The target was a PepSY domain-containing protein from Cyanophyceae.

Target sequence: MSNPSSPTSATSAPEVGTPVDRLSDFVGARAGQAENAIQERGYRFVKADNSSGDAVYSYWQEIDTQYCVVIRTAEGRYDSIIYNGAAGNCQP

Starting nanobody (VHH) sequence, numbered sequentially: QVQLQESGGGLVQAGGSLRLSCAASGNSEYLNIIGWYRQAPGKEREFVAAISYDGYTSYADSVKGRFTISRDNAKNTVYLQMNSLKPEDTAVYYCASGLGEYWGQGTQVTVSS

All structures and effects on binding described here were predicted by computation, not measured.

The first mutant, S58T/Y102F, changed binder Ser58 in CDR2, which lay against target Lys47 and hydrogen-bonded to the Ala48 backbone, and Tyr102 in CDR3, which grazed target Arg30. The pair was predicted to be harmful. Thr58 touched target Phe45, Val46 and Lys47 and bonded to the Val46 backbone instead, while Phe102 made no stable contact. Binder Glu29 and Glu44 lost hydrogen bonds, suggesting a disturbed fit, though neither substitution could be singled out.

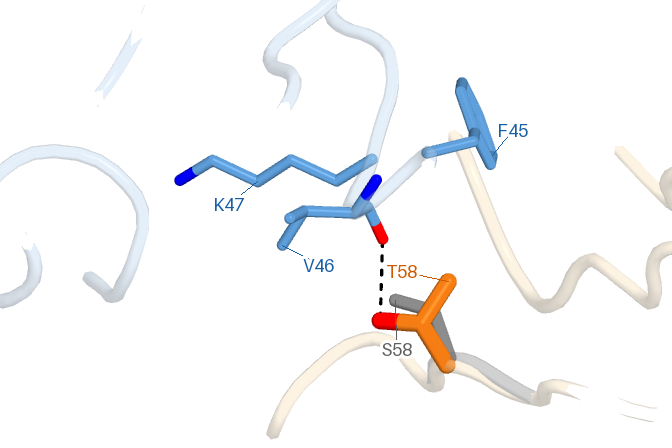
S58T near target Phe45, Val46 and Lys47, with the old binder overlaid on the new pose (old side chain gray, new orange, target blue). Each close-up shows one of several predicted models, with close polar atoms joined by dashes; only those that persist from model to model count as bonds in the text.

S58D placed a carboxylate at the same position, beside target Lys47 and Ala48. It was predicted to be very harmful, and no reliable pose emerged. Bonding to the backbone of this target strand may require a small, neutral side chain.

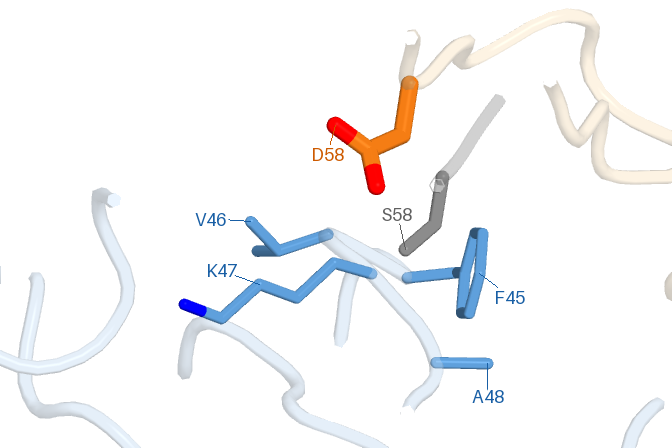
S58D with target Phe45, Val46, Lys47 and Ala48.

L99M replaced a CDR3 leucine that only brushed target Glu35, Phe45, Ala48, Val56, Ser58 and Thr73. Predicted to be helpful, it entered the parent sequence, the running best on which mutants were built and judged. Met99 packed against all of these except Glu35, probably because its unbranched chain reached farther into this largely nonpolar patch.

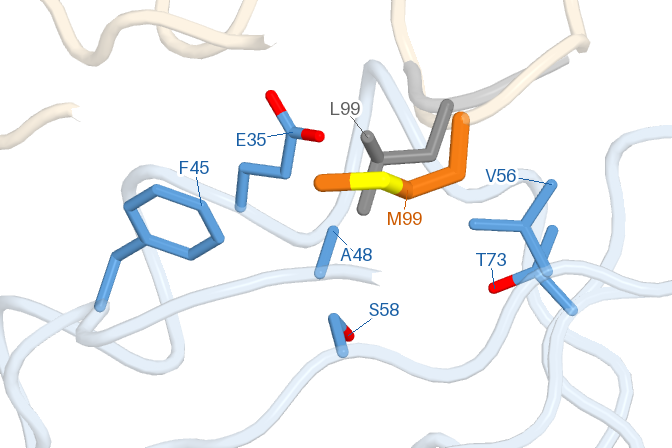
L99M with target Glu35, Phe45, Ala48, Val56, Ser58 and Thr73.

I33K altered a CDR1 isoleucine that rested on target Glu35, Phe45 and Trp60 and bonded to Glu35 through its own backbone. The predicted effect was severely harmful. The binder could not be placed with confidence, plausibly because burying a charge against two aromatic rings is costly.

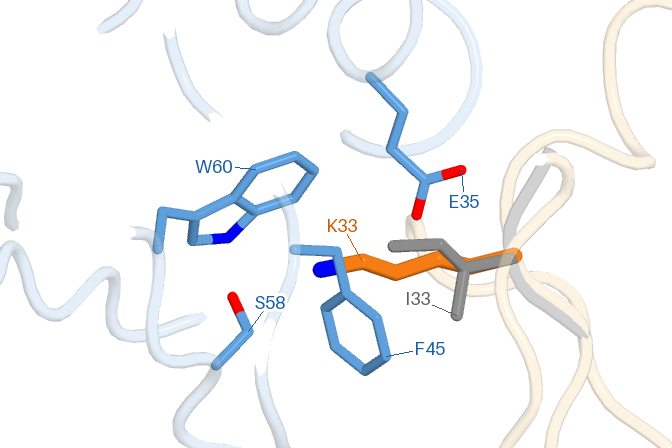
I33K overlaid on the earlier pose, with target Glu35, Phe45, Ser58 and Trp60.

M99I exchanged the methionine spanning target Phe45, Ala48, Val56, Ser58 and Thr73 for a β-branched residue. This was predicted to be harmful. Ile99 retained only Val56, again suggesting that reach mattered.

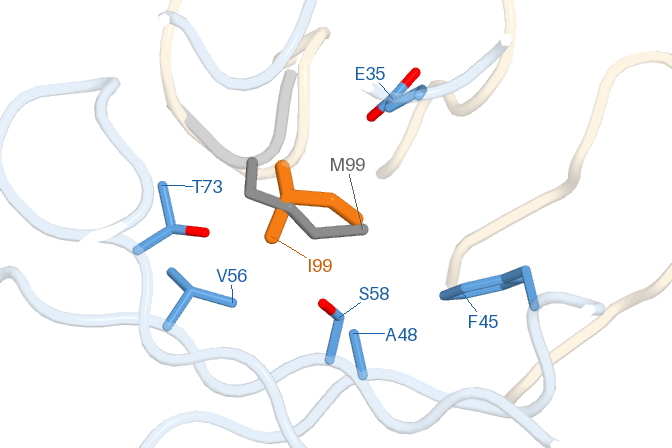
M99I with target Glu35, Phe45, Ala48, Val56, Ser58 and Thr73.

Y53R/E101D changed CDR2 Tyr53, which had no lasting target contact, and CDR3 Glu101, which formed a salt bridge with target Arg30, touched Gly76 and bonded to the Gly32 backbone. The combination was predicted to be helpful, and both substitutions were retained. Arg53 hydrogen-bonded to target Asn36, Asp101 kept the glutamate's contacts while also packing against Gly32, and binder Tyr102 gained a bond to target Gln33. Closer engagement of the target helix may explain the gain, which could have come from either substitution or both.

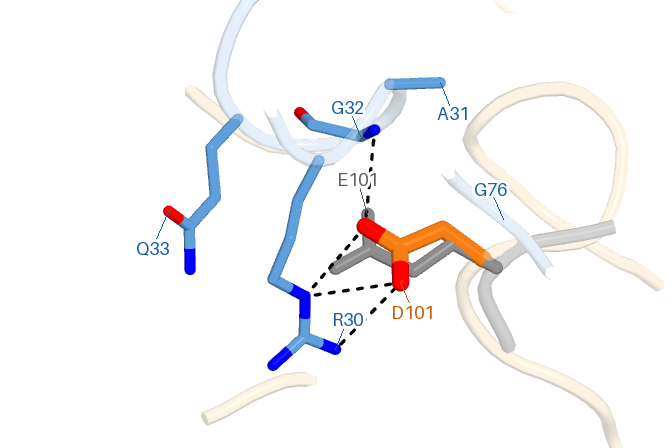
E101D with target Arg30, Ala31, Gly32, Gln33 and Gly76.

S52G removed a CDR2 side chain that lay against target Phe45. The prediction was of a strongly harmful change. Gly52 had no stable contact, and binder Asp54, Met99 and Tyr102 lost interactions with target Gln39, Val56 and Gln33, respectively. Glycine's flexibility may have loosened the loop.

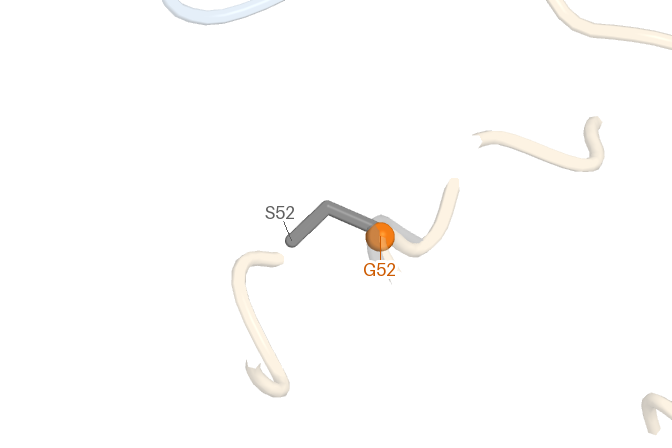
S52G, with the old binder overlaid on the new pose and no target residue near enough to draw.

D101N converted the aspartate contacting target Arg30, Gly32 and Gly76 into its amide. It was predicted to be highly harmful. Asn101 still touched Gly76 and bonded to the target Ala31 backbone, but lost Arg30 and Gly32. Because the two side chains are similar in shape, the missing charge was the likely cause.

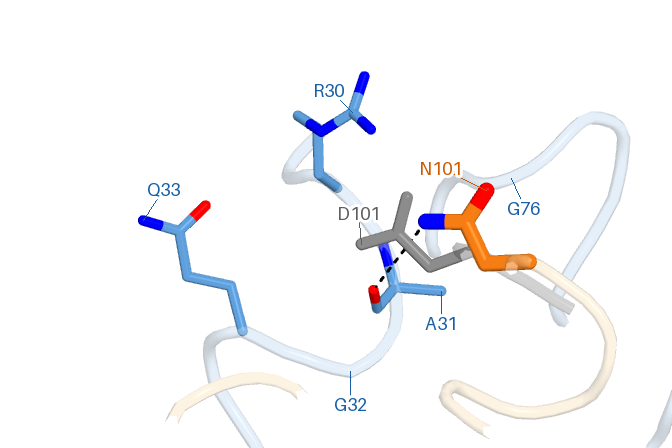
D101N with target Arg30, Ala31, Gly32, Gln33 and Gly76.

S52A took only the hydroxyl from the serine beside target Phe45. This too was predicted to be very harmful. Ala52 merely grazed target Gln39, the pose shifted, and binder framework residues Tyr37 and Phe47 lost interactions with target Val56, Asp49 and Asn50, although new contacts formed elsewhere. Together with S52G, this suggested that the hydroxyl helped shape CDR2.

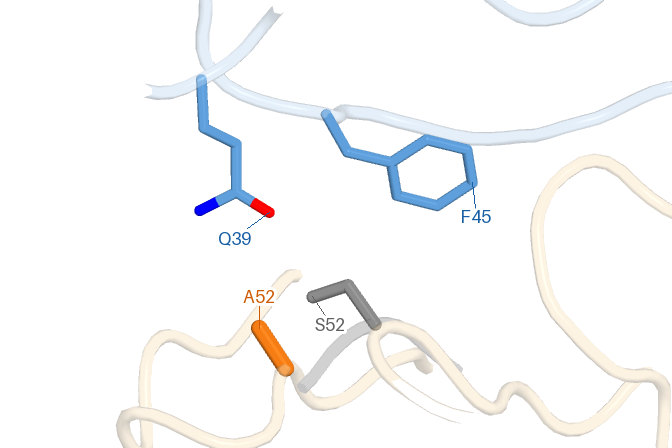
S52A with target Gln39 and Phe45.

G100S added a side chain to a CDR3 glycine that scarcely reached target Gly76. A markedly harmful effect was predicted. Ser100 skimmed target Val56 and Gly76, while binder Phe47 stopped packing against target Asn50 and binder Tyr102 lost its bond to target Gln33. The local contacts explained little, but the loop may need a conformation that favors glycine.

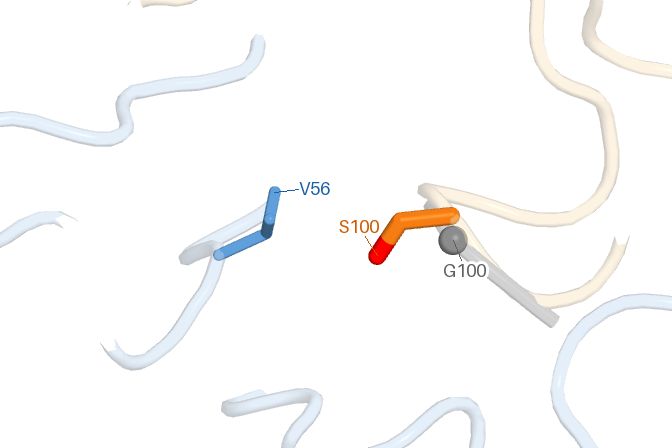
G100S with target Val56.

I34V shortened a CDR1 residue with no persistent target contact. The substitution was predicted to be helpful and joined the parent sequence. Val34 also stayed clear of the target, so contacts did not explain the gain.

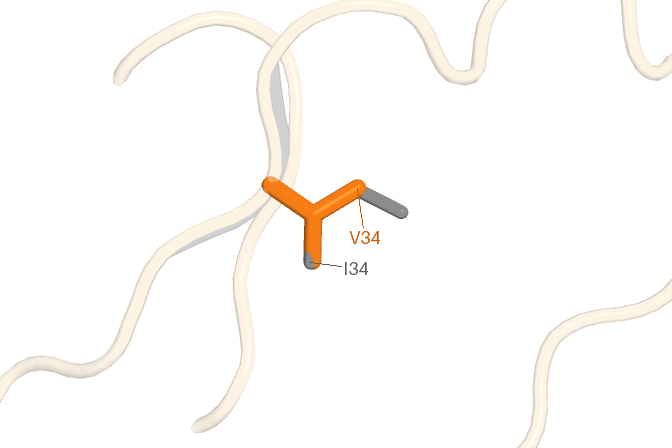
I34V, with no target residue near enough to draw.

Y30F/D101N changed CDR1 Tyr30, which rested on target Gln33, along with the aspartate paired with target Arg30. Together they were predicted to be very harmful. Phe30 lay against target Gly32, Asn101 hardly touched target Ala31 and Gly76, and hydrogen bonds were lost elsewhere. D101N had been damaging alone, so the broken salt bridge probably sufficed, leaving the effect of Y30F unknown.

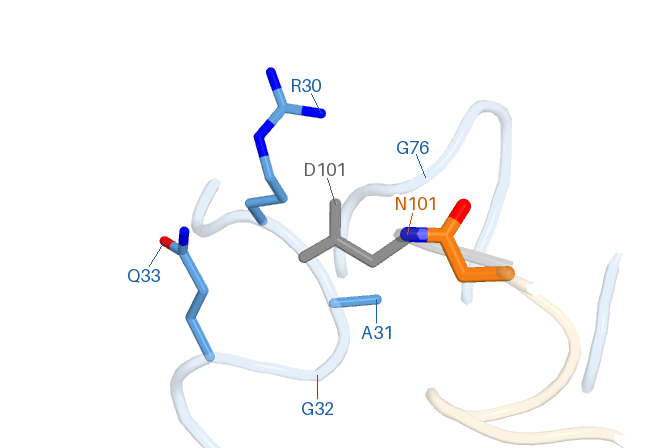
D101N in the double mutant, with target Arg30, Ala31, Gly32, Gln33 and Gly76.

Y56L/G98L replaced CDR2 Tyr56, which packed against target Arg44, and CDR3 Gly98, which lightly touched target Ala31, Gly32, Glu35 and Thr73. The pair was predicted to be severely harmful and gave no dependable pose. Crowding at position 98, loss of the aromatic ring at 56, or both could have been responsible.

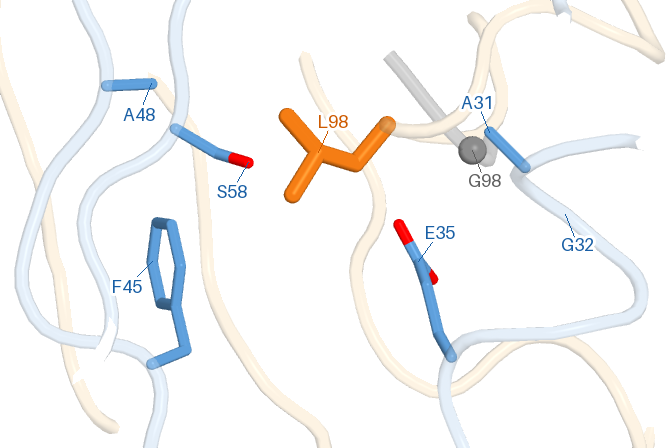
G98L overlaid on the earlier pose, with target Ala31, Gly32, Glu35, Phe45, Ala48 and Ser58.

N32I altered a CDR1 asparagine that touched target Glu35 and hydrogen-bonded to Asn36 and Gln39. Its predicted effect was harmful. Ile32 packed against these residues without bonding to them, and binder Glu29 and Asp54 lost their own bonds to the same helix. This polar surface apparently preferred a polar partner.

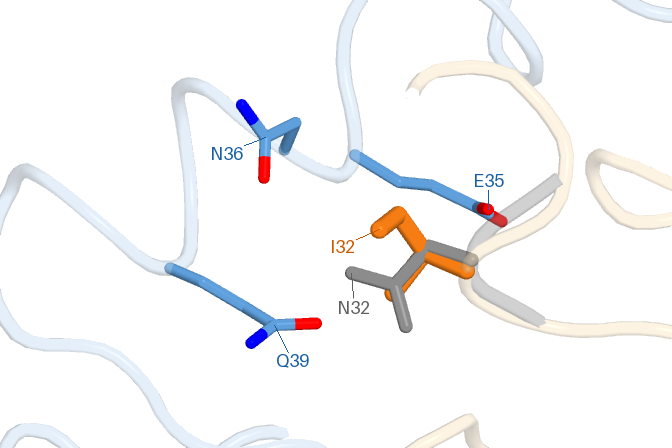
N32I with target Glu35, Asn36 and Gln39.

M99F put an aromatic ring where methionine contacted target Phe45, Ala48, Val56, Ser58 and Thr73. It was predicted to be harmless but no real improvement, so the parent sequence kept Met99. Phe99 covered the same residues, suggesting comparable reach, although binder Ser52 lost contact with target Phe45.

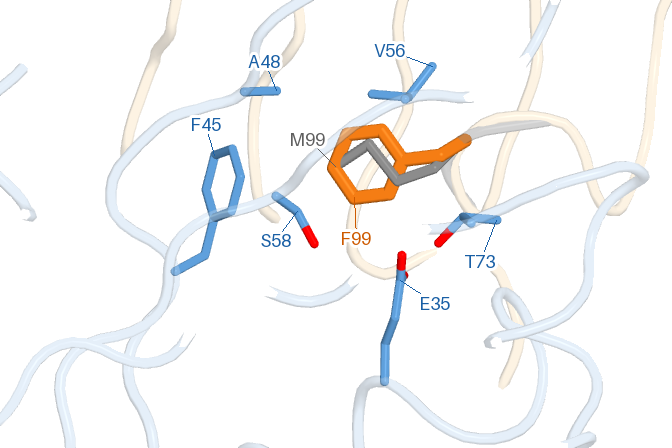
M99F with target Glu35, Phe45, Ala48, Val56, Ser58 and Thr73.

N32S put a smaller polar residue in place of the asparagine facing target Glu35, Asn36 and Gln39. A harmful effect was predicted. Ser32 bonded to Asn36 and Gln39 but no longer packed against Glu35, and binder Ser52 and Asp54 lost their interactions with target Phe45 and Gln39. The position seemed to need asparagine's size as well as its polarity.

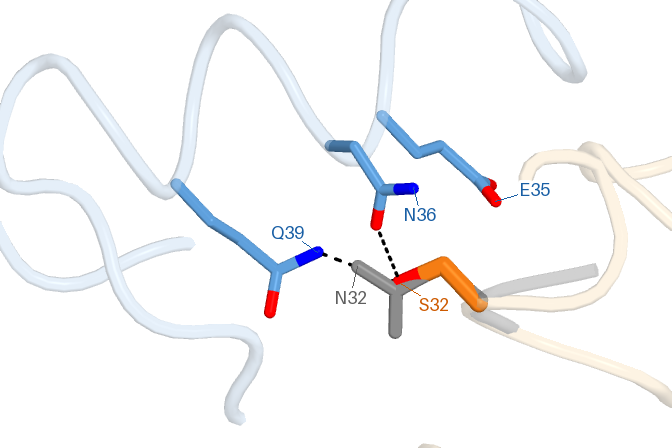
N32S with target Glu35, Asn36 and Gln39.

M99W substituted tryptophan for the methionine lying on target Phe45, Ala48, Val56, Ser58 and Thr73. The change was predicted to be harmful. Trp99 kept those contacts and added a hydrogen bond to target Glu35, but the pose moved, and binder Glu44 and Phe47 lost their bonds to target Gly53 and Asn50. The indole was probably too bulky to fit without displacing the framework.

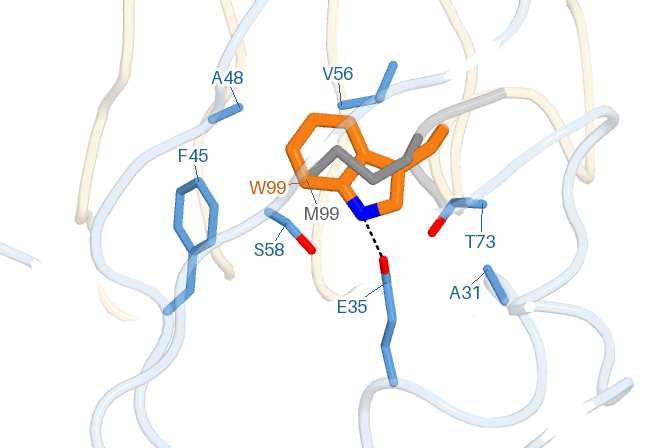
M99W with target Ala31, Glu35, Phe45, Ala48, Val56, Ser58 and Thr73.

The best design carried I34V/Y53R/L99M/E101D. Its interface was modelled with confidence, and it was predicted to be a far better binder than the starting nanobody.

Final sequence: QVQLQESGGGLVQAGGSLRLSCAASGNSEYLNIVGWYRQAPGKEREFVAAISRDGYTSYADSVKGRFTISRDNAKNTVYLQMNSLKPEDTAVYYCASGMGDYWGQGTQVTVSS

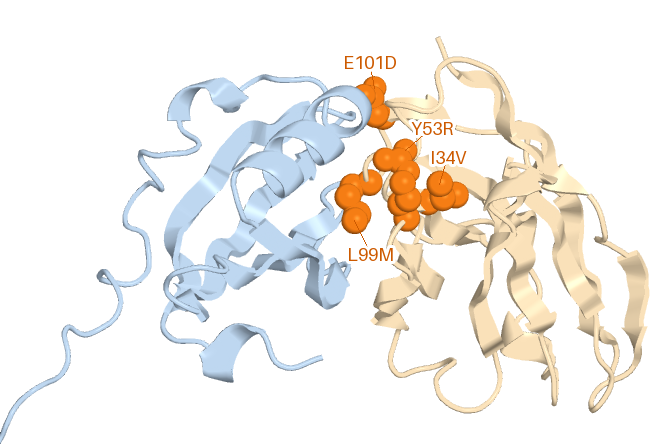
The final complex, with the target pale blue, the binder pale orange and the side chains that differ from the start as orange spheres.

Overall, the predictions favored a nonpolar center, with binder Ile33 against target Phe45 and Trp60, and methionine or phenylalanine at position 99 reaching across the target's strands. Around it, they favored an acidic residue at 101 for target Arg30 and asparagine at 32 for the helix bearing Glu35, Asn36 and Gln39. Binder Arg53 and Asp101 were favored as a pair, along with serines at 52 and 58, glycine at 100 and, for unclear reasons, valine at 34. The predictions argued against adding charge at 33 or 58, removing it at 101, dropping the hydroxyl at 52, or using a branched aliphatic or oversized residue at 99. They also tended to disfavor changes that pulled binder framework residues Tyr37, Glu44 and Phe47 away from the target.